Redesigning an antibody interface against a Thermoplasma phosphatase

The target was a probable D-glycero-D-manno-heptose-1,7-bisphosphate 7-phosphatase from Thermoplasma volcanium: MKTLFIDRDGTINKDCPYCHNPSDLFIYPDAVDLLQRYQDDGFRIIIVTNQSGIGRGYFTESQFKEFSDFMNDKLKENGIVISAIYYCPHKPEDSCNCRKPETGLFSEVLEDYKVDIPSSIVVGDRNEIDGEFARRIKLPFRLLRH

The starting binder was an antibody Fv: VH: QVQLQESGPGLVKPSETLSLTCTVSGFSLSSYALHWVRQAPGKGLEWLGVIYPEGDTDYNTPFTSRLTISVDTSKNQFSLKLSSVTAADTAVYYCARLRHQNRSHWGQGTLVTVSS VL: EIVLTQSPDFQSVTPKEKVTITCRASQSVGGSLHWYQQKPDQSPKLLIKHVKILASGIPSRFSGSGSGTDFTLTINSLEAEDAATYYCQQNFDPPLTFGQGTKLEIK

Co-folded model of the target and the binder:
Amino acid sequence: MKTLFIDRDGTINKDCPYCHNPSDLFIYPDAVDLLQRYQDDGFRIIIVTNQSGIGRGYFTESQFKEFSDFMNDKLKENGIVISAIYYCPHKPEDSCNCRKPETGLFSEVLEDYKVDIPSSIVVGDRNEIDGEFARRIKLPFRLLRH
Amino acid sequence: QVQLQESGPGLVKPSETLSLTCTVSGFSLSSYALHWVRQAPGKGLEWLGVIYPEGDTDYNTPFTSRLTISVDTSKNQFSLKLSSVTAADTAVYYCARLRHQNRSHWGQGTLVTVSS
Amino acid sequence: EIVLTQSPDFQSVTPKEKVTITCRASQSVGGSLHWYQQKPDQSPKLLIKHVKILASGIPSRFSGSGSGTDFTLTINSLEAEDAATYYCQQNFDPPLTFGQGTKLEIK
């Protein structure tokens, strides 16, 4: 199945460093339009996000999951279904393999889903992170800025 | 609570079809890769196959002509059918979500004996 | 098909000792190498995912390392409850394969 790999903060929702409360959520209208168009074209949607606030202790994994569930419910009100969320909880100094532009989260998706890789794409708001991630996994990249 | 439970006959005659059902609860059946794994008495783990979200399957090479994995979302079940069984198919059969986040979920396992 | 070969097949070990189990793949599996623990008469349990990430509830005495084709499971201070059979498993390319298993017993 064709897959859209999309960044969360700064791409789908307004970036709010270390925010985790549902009241802080703002979803960009042009992100909603983009997600609807890809979904209508037969793409599954998978979020791939760096979440260093967990590793820094600014919020818990449970708080992240609650925020994610709330966001997914809001997207569903617009007819958008998020198939999965893959995240790296580590700080940059942890030197893990899953923090974008490292490719570990992509490898995890390939274990869990039958991905039509040649027909898939990456969307994000930062060339140096999301664009480099896309380059390393050899997928097209689409920049979405607000 | 995530649970998986195998069910089916414990005894199957040679040349017949082994049919097992895995009933799941606590998650959406269509959202995860779901596996069948077996273990012959005193032997190691043998992967049989997987059904992915959207219904694609991959089968282990020795089983491609005999194995069918299917899903029934209305019943929260996925199934295994293994045709033309022999005594070599005697094993404990597990259904599993091999990995989700930091956990695995396996059924309790069901022994199927192929009696010649 | 990717063959996983574990070493040793069996080891009798003394409590508090360091135990090392190896898993060699016939070709690269990247980071898609996992370890399962199976105690007698129980279902397997995920021990380590993606080479080195501990599963939920797994004690810190367990660790994993390696890359590409050569992987290691380490138990730094063996406990009696660690007597089990250990399997490596690759999920890089179907068919998924398990190693043949390594059985640990306590002396």

The site centered on target E111 and D112, two acidic helix residues, and the following loop residues Y113 and K114. Light S32, H34 and H50 hydrogen-bonded to E111, heavy R99 formed salt bridges with both acids, and heavy CDR2 lay along the loop.

All structures and binding outcomes here are predictions from modeled interfaces, not measurements. Antibody residues are marked heavy or light and numbered sequentially along each chain; unmarked residues belong to the target. Each round modified the reference, the best design up to that point.

Round 1 combined heavy A33K, Y52D and Q101Y, and underperformed the starting design badly in silico. Heavy A33 had rested against D112, heavy Y52 had covered D112 through K114, and heavy Q101 had hydrogen-bonded to K65. No reliable pose emerged, though trading an aromatic ring for a negative charge beside D112 was one plausible problem.

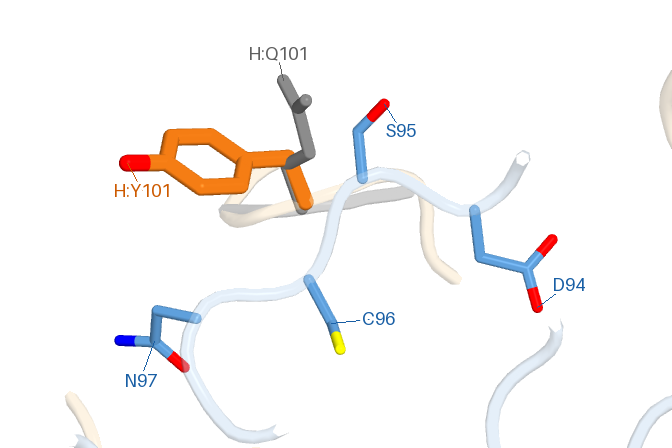
Heavy Q101Y with target D94, S95, C96 and N97, the old binder overlaid on the new pose, with the old side chain gray, the new orange and target residues blue. In every panel, a dashed line is a polar contact in that particular model; only those that persist from model to model count as bonds in the text.

Round 2 tried heavy R99H with light H34R and underperformed in silico. Light R34 formed a salt bridge with E111, but heavy position 99 gave up its bridges to both acids, contacting Y86 and D112 as the pose shifted. Light H50 also lost its hydrogen bond to E111. Relocating the positive charge apparently did not compensate.

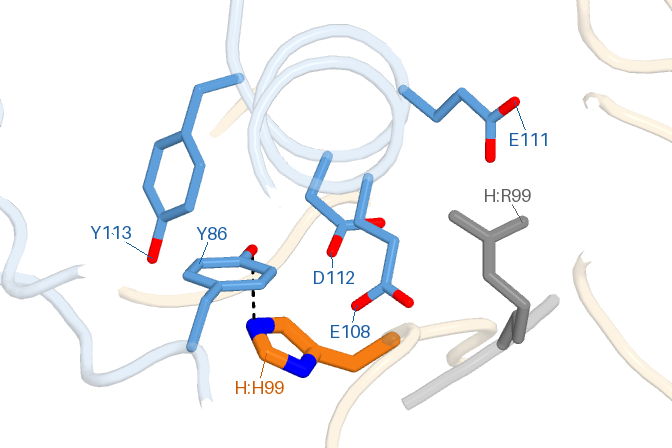
Heavy R99H with target Y86, E108, E111, D112 and Y113.

In round 3, heavy A33Y and light H34D underperformed by a wide margin in silico. The model could not place the antibody with confidence. Tyrosine may have been too large where alanine met D112, and aspartate may have repelled E111, the histidine's former partner.

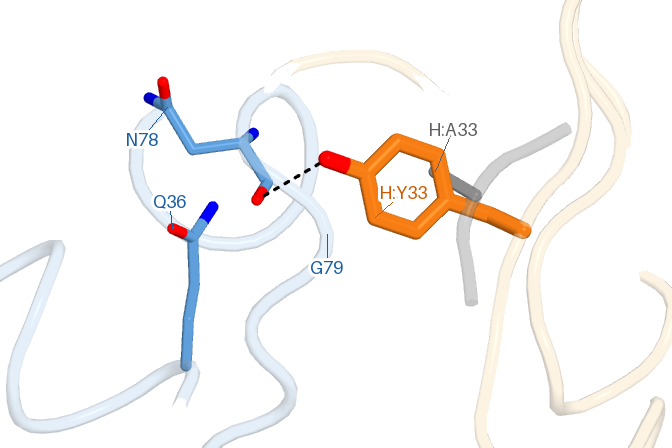
Heavy A33Y with target Q36, N78 and G79, the old binder overlaid on the new pose.

Light S32A and N91F, in round 4, roughly matched the reference in silico and were not kept. Phenylalanine reached S107 and E108 as well as the asparagine's neighbor E111, but light positions 32 and 50 lost their hydrogen bonds to E111. Broader packing and lost polar contacts may have canceled out.

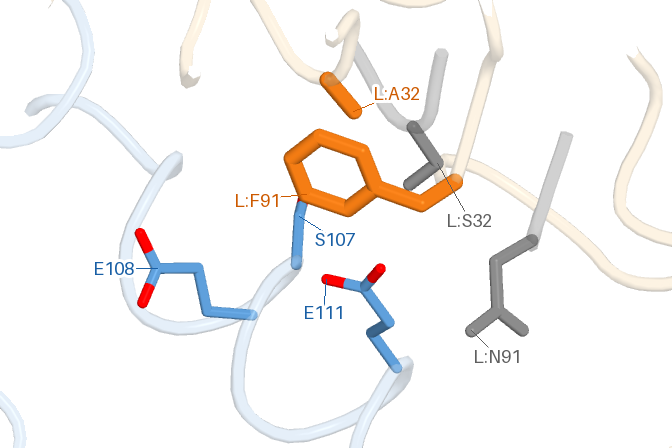
Light N91F and S32A with target S107, E108 and E111.

Round 5 brought together heavy P53I, light N91F and light D93S, and outperformed the reference in silico. The proline had leaned on Y113; isoleucine added packing against D112 and a backbone-to-backbone hydrogen bond with it. Unlike proline, isoleucine has a backbone NH to donate, which may explain the gain, although it was not tested alone. Light position 91 still met E111, and light position 93 had no consistent contact before or after. All three substitutions were carried forward.

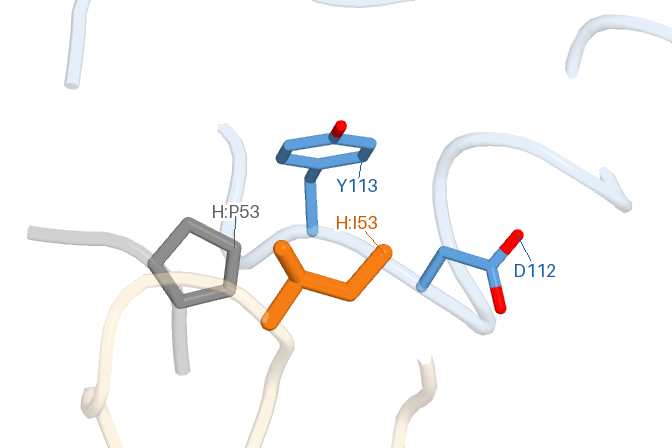
Heavy P53I with target D112 and Y113.

Round 6 paired heavy R99P with light K52S, which underperformed the new reference in silico. The arginine's salt bridge to E111 dwindled to a glancing contact. The lysine had hydrogen-bonded to the S95 backbone and rested on C96, a stretch the shorter serine only grazed. Either loss could have mattered in this setting.

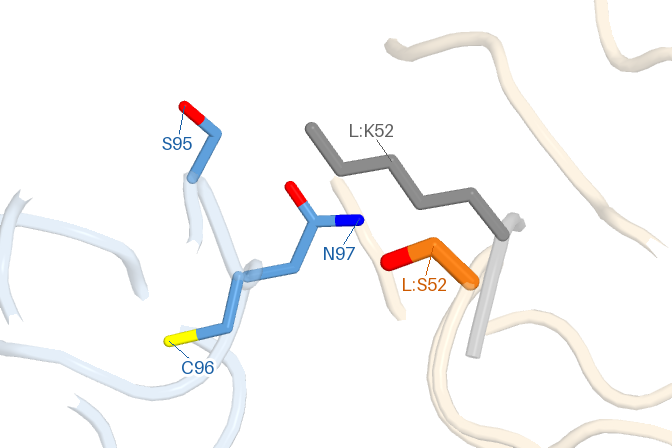
Light K52S with target S95, C96 and N97.

With heavy Y52M, heavy E54Y and light K52S, round 7 underperformed severely in silico and gave no dependable pose. It removed the ring spanning E111 through K114, the acid paired with R44 and the lysine reaching S95, so the blame could not be assigned to one change.

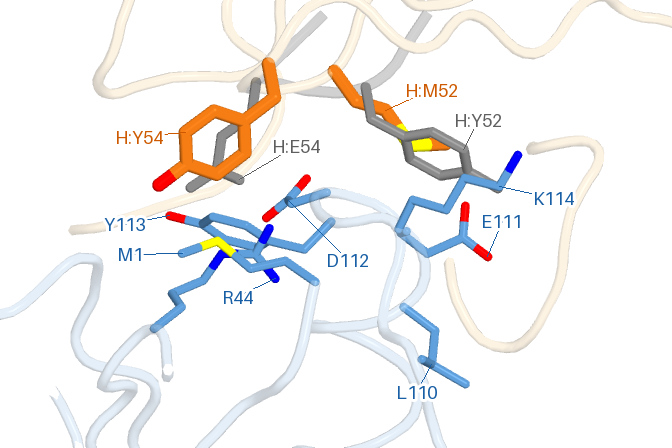
Heavy Y52M and E54Y with target M1, R44 and L110 through K114.

Round 8 tested light G30V and K52S, outperformed in silico and became the reference. Where glycine had made no lasting contact, valine nestled against T103 and I137 and formed a backbone hydrogen bond to T103. Light F92 also gained contact with F106, and heavy R99 bridged to E108. Light S52 no longer held the target, so the new hydrophobic packing seemed the likelier benefit.

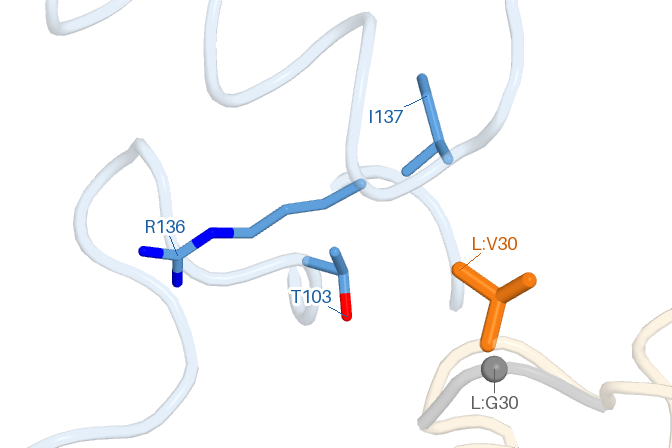
Light G30V with target T103, R136 and I137, the old binder overlaid on the new pose.

Heavy H100K, light I53V and light F92L left round 9 about level in silico, and the reference stood. Lysine exchanged the histidine's hydrogen bonds to E111 for a salt bridge with D112, valine preserved the contact with N97, and leucine only brushed F106 and L110, where phenylalanine had packed.

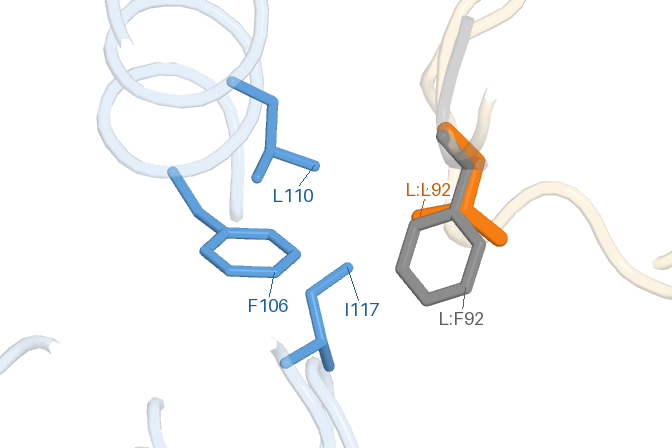
Light F92L with target F106, L110 and I117.

Round 10 introduced heavy L98S and R99P, which slightly outperformed the reference in silico and were both kept. Leucine had hardly reached E111, whereas serine sat against it and hydrogen-bonded to D112. Proline surrendered the arginine's salt bridges to E108 and D112 but settled on E111, while heavy H100 switched its hydrogen bonding from E111 to D112. Given round 6, the proline's value probably depended on its surroundings, perhaps the adjacent serine.

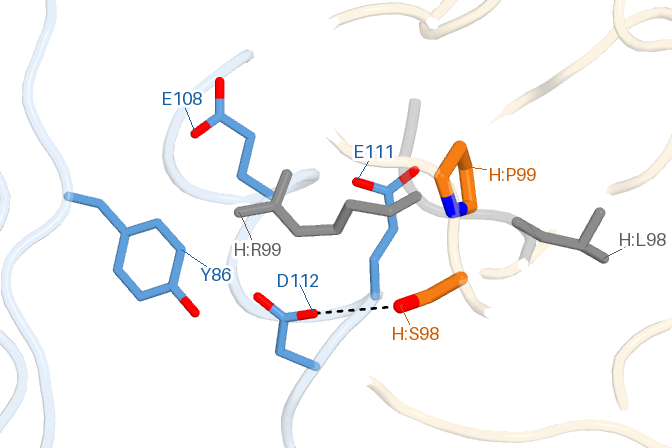
Heavy R99P and L98S with target Y86, E108, E111 and D112.

In round 11, light V30I, S32A and F92L made little difference in silico and were set aside. Isoleucine still contacted T103 and I137, and leucine still contacted F106 and I117, suggesting some latitude in hydrophobic shape. Alanine lost the serine's hydrogen bond to S107 without an evident net cost.

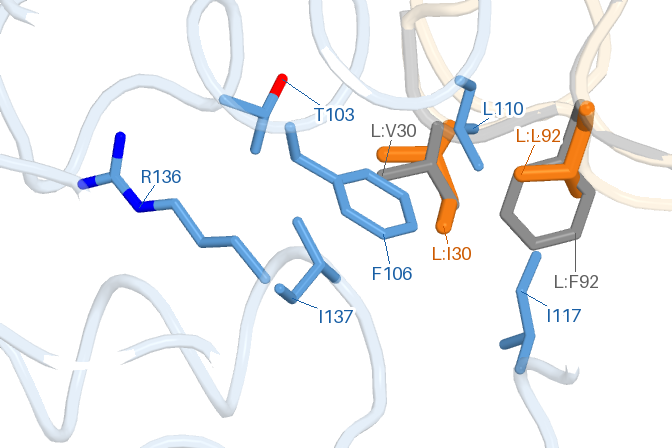
Light V30I and F92L with target T103, F106, L110, I117, R136 and I137.

Round 12 used heavy I53S, heavy P99G and light F92Y, and underperformed in silico. Serine retained the backbone bond to D112 and added another hydrogen bond, but lost the isoleucine's packing against D112 and Y113. Glycine scarcely met E111, where proline had rested. Tyrosine kept the contacts with F106 and I117, pointing to the smaller heavy-chain residues as the likely cause.

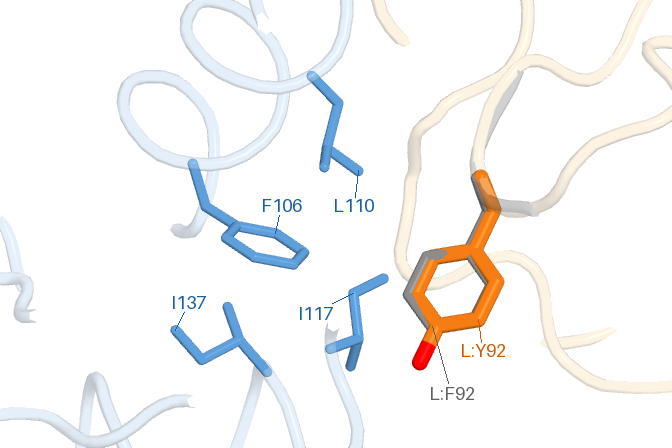
Light F92Y with target F106, L110, I117 and I137.

Heavy E54D and light F92Y performed on a par with the reference in silico in round 13 and were not adopted. The shorter acid maintained the salt bridge to R44 but stopped packing against R44 and Y113, hinting that charge mattered more than length. Tyrosine again occupied the phenylalanine's patch.

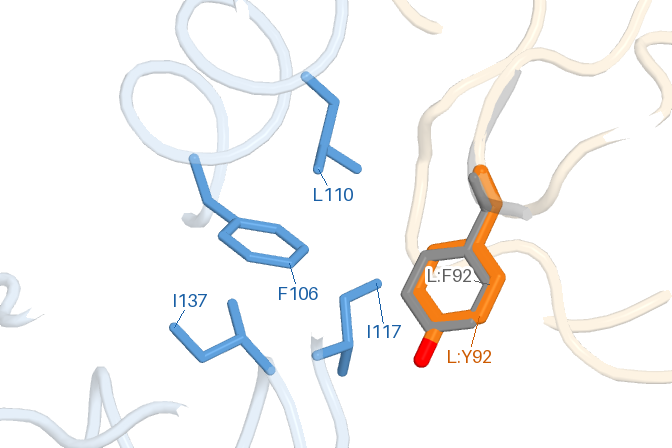
Light F92Y alongside target F106, L110, I117 and I137.

Round 14 combined heavy A33H and light H34R and greatly underperformed in silico. Histidine went beyond the alanine's contact with D112 to hydrogen-bond with the D112 and Y113 backbone, and arginine turned a hydrogen bond with E111 into a salt bridge. However, heavy Y52 lost its packing against D112 and Y113, and heavy I53 lost its backbone bond. The larger residues may have crowded out more useful contacts.

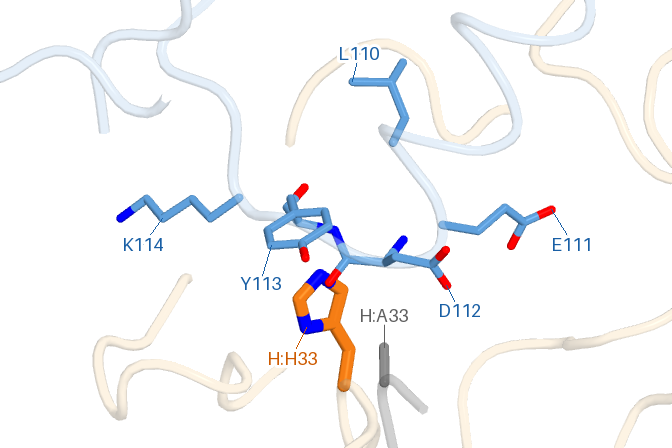
Heavy A33H with target L110, E111, D112, Y113 and K114.

The best design came from round 10 and far outperformed the start in silico, with a confidently predicted interface. It carried heavy P53I, L98S and R99P, and light G30V, K52S, N91F and D93S: VH: QVQLQESGPGLVKPSETLSLTCTVSGFSLSSYALHWVRQAPGKGLEWLGVIYIEGDTDYNTPFTSRLTISVDTSKNQFSLKLSSVTAADTAVYYCARSPHQNRSHWGQGTLVTVSS VL: EIVLTQSPDFQSVTPKEKVTITCRASQSVVGSLHWYQQKPDQSPKLLIKHVSILASGIPSRFSGSGSGTDFTLTINSLEAEDAATYYCQQFFSPPLTFGQGTKLEIK

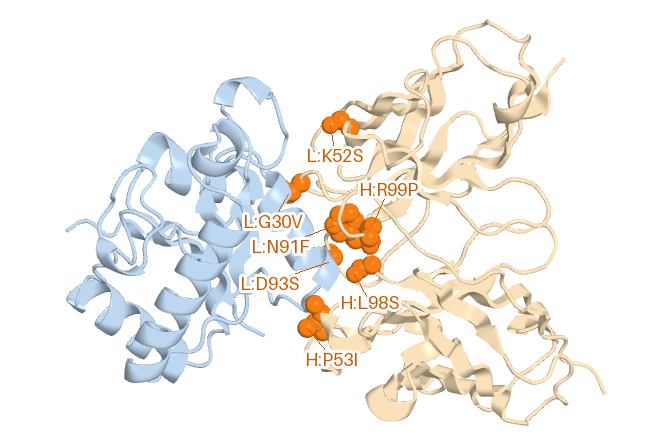
The final complex, with the target pale blue, the binder pale orange and side chains that differ from the start as orange spheres.

The predictions favored a binder that surrounded target E111 and D112 with close packing and hydrogen bonds. Light H34 and H50 and heavy S98 and H100 supplied polar partners, while heavy P99 and light F91 supplied packing. Along the adjoining loop, the preferred arrangement had an aromatic ring at heavy 52, a hydrophobic residue with a free backbone NH at heavy 53, and acids at heavy 54 and 58 facing R44 and K114. A branched hydrophobic residue at light 30 suited T103 and I137, and light 92 accepted phenylalanine, tyrosine or leucine near F106.

Because substitutions came in groups, the cautions are inferences. The predictions disfavored designs that enlarged heavy A33, put arginine or aspartate at light 34, replaced heavy Y52, or trimmed heavy 53 and 99 together. Acidic as the site was, a new salt bridge was no assurance of better predicted binding when it came at the expense of existing contacts.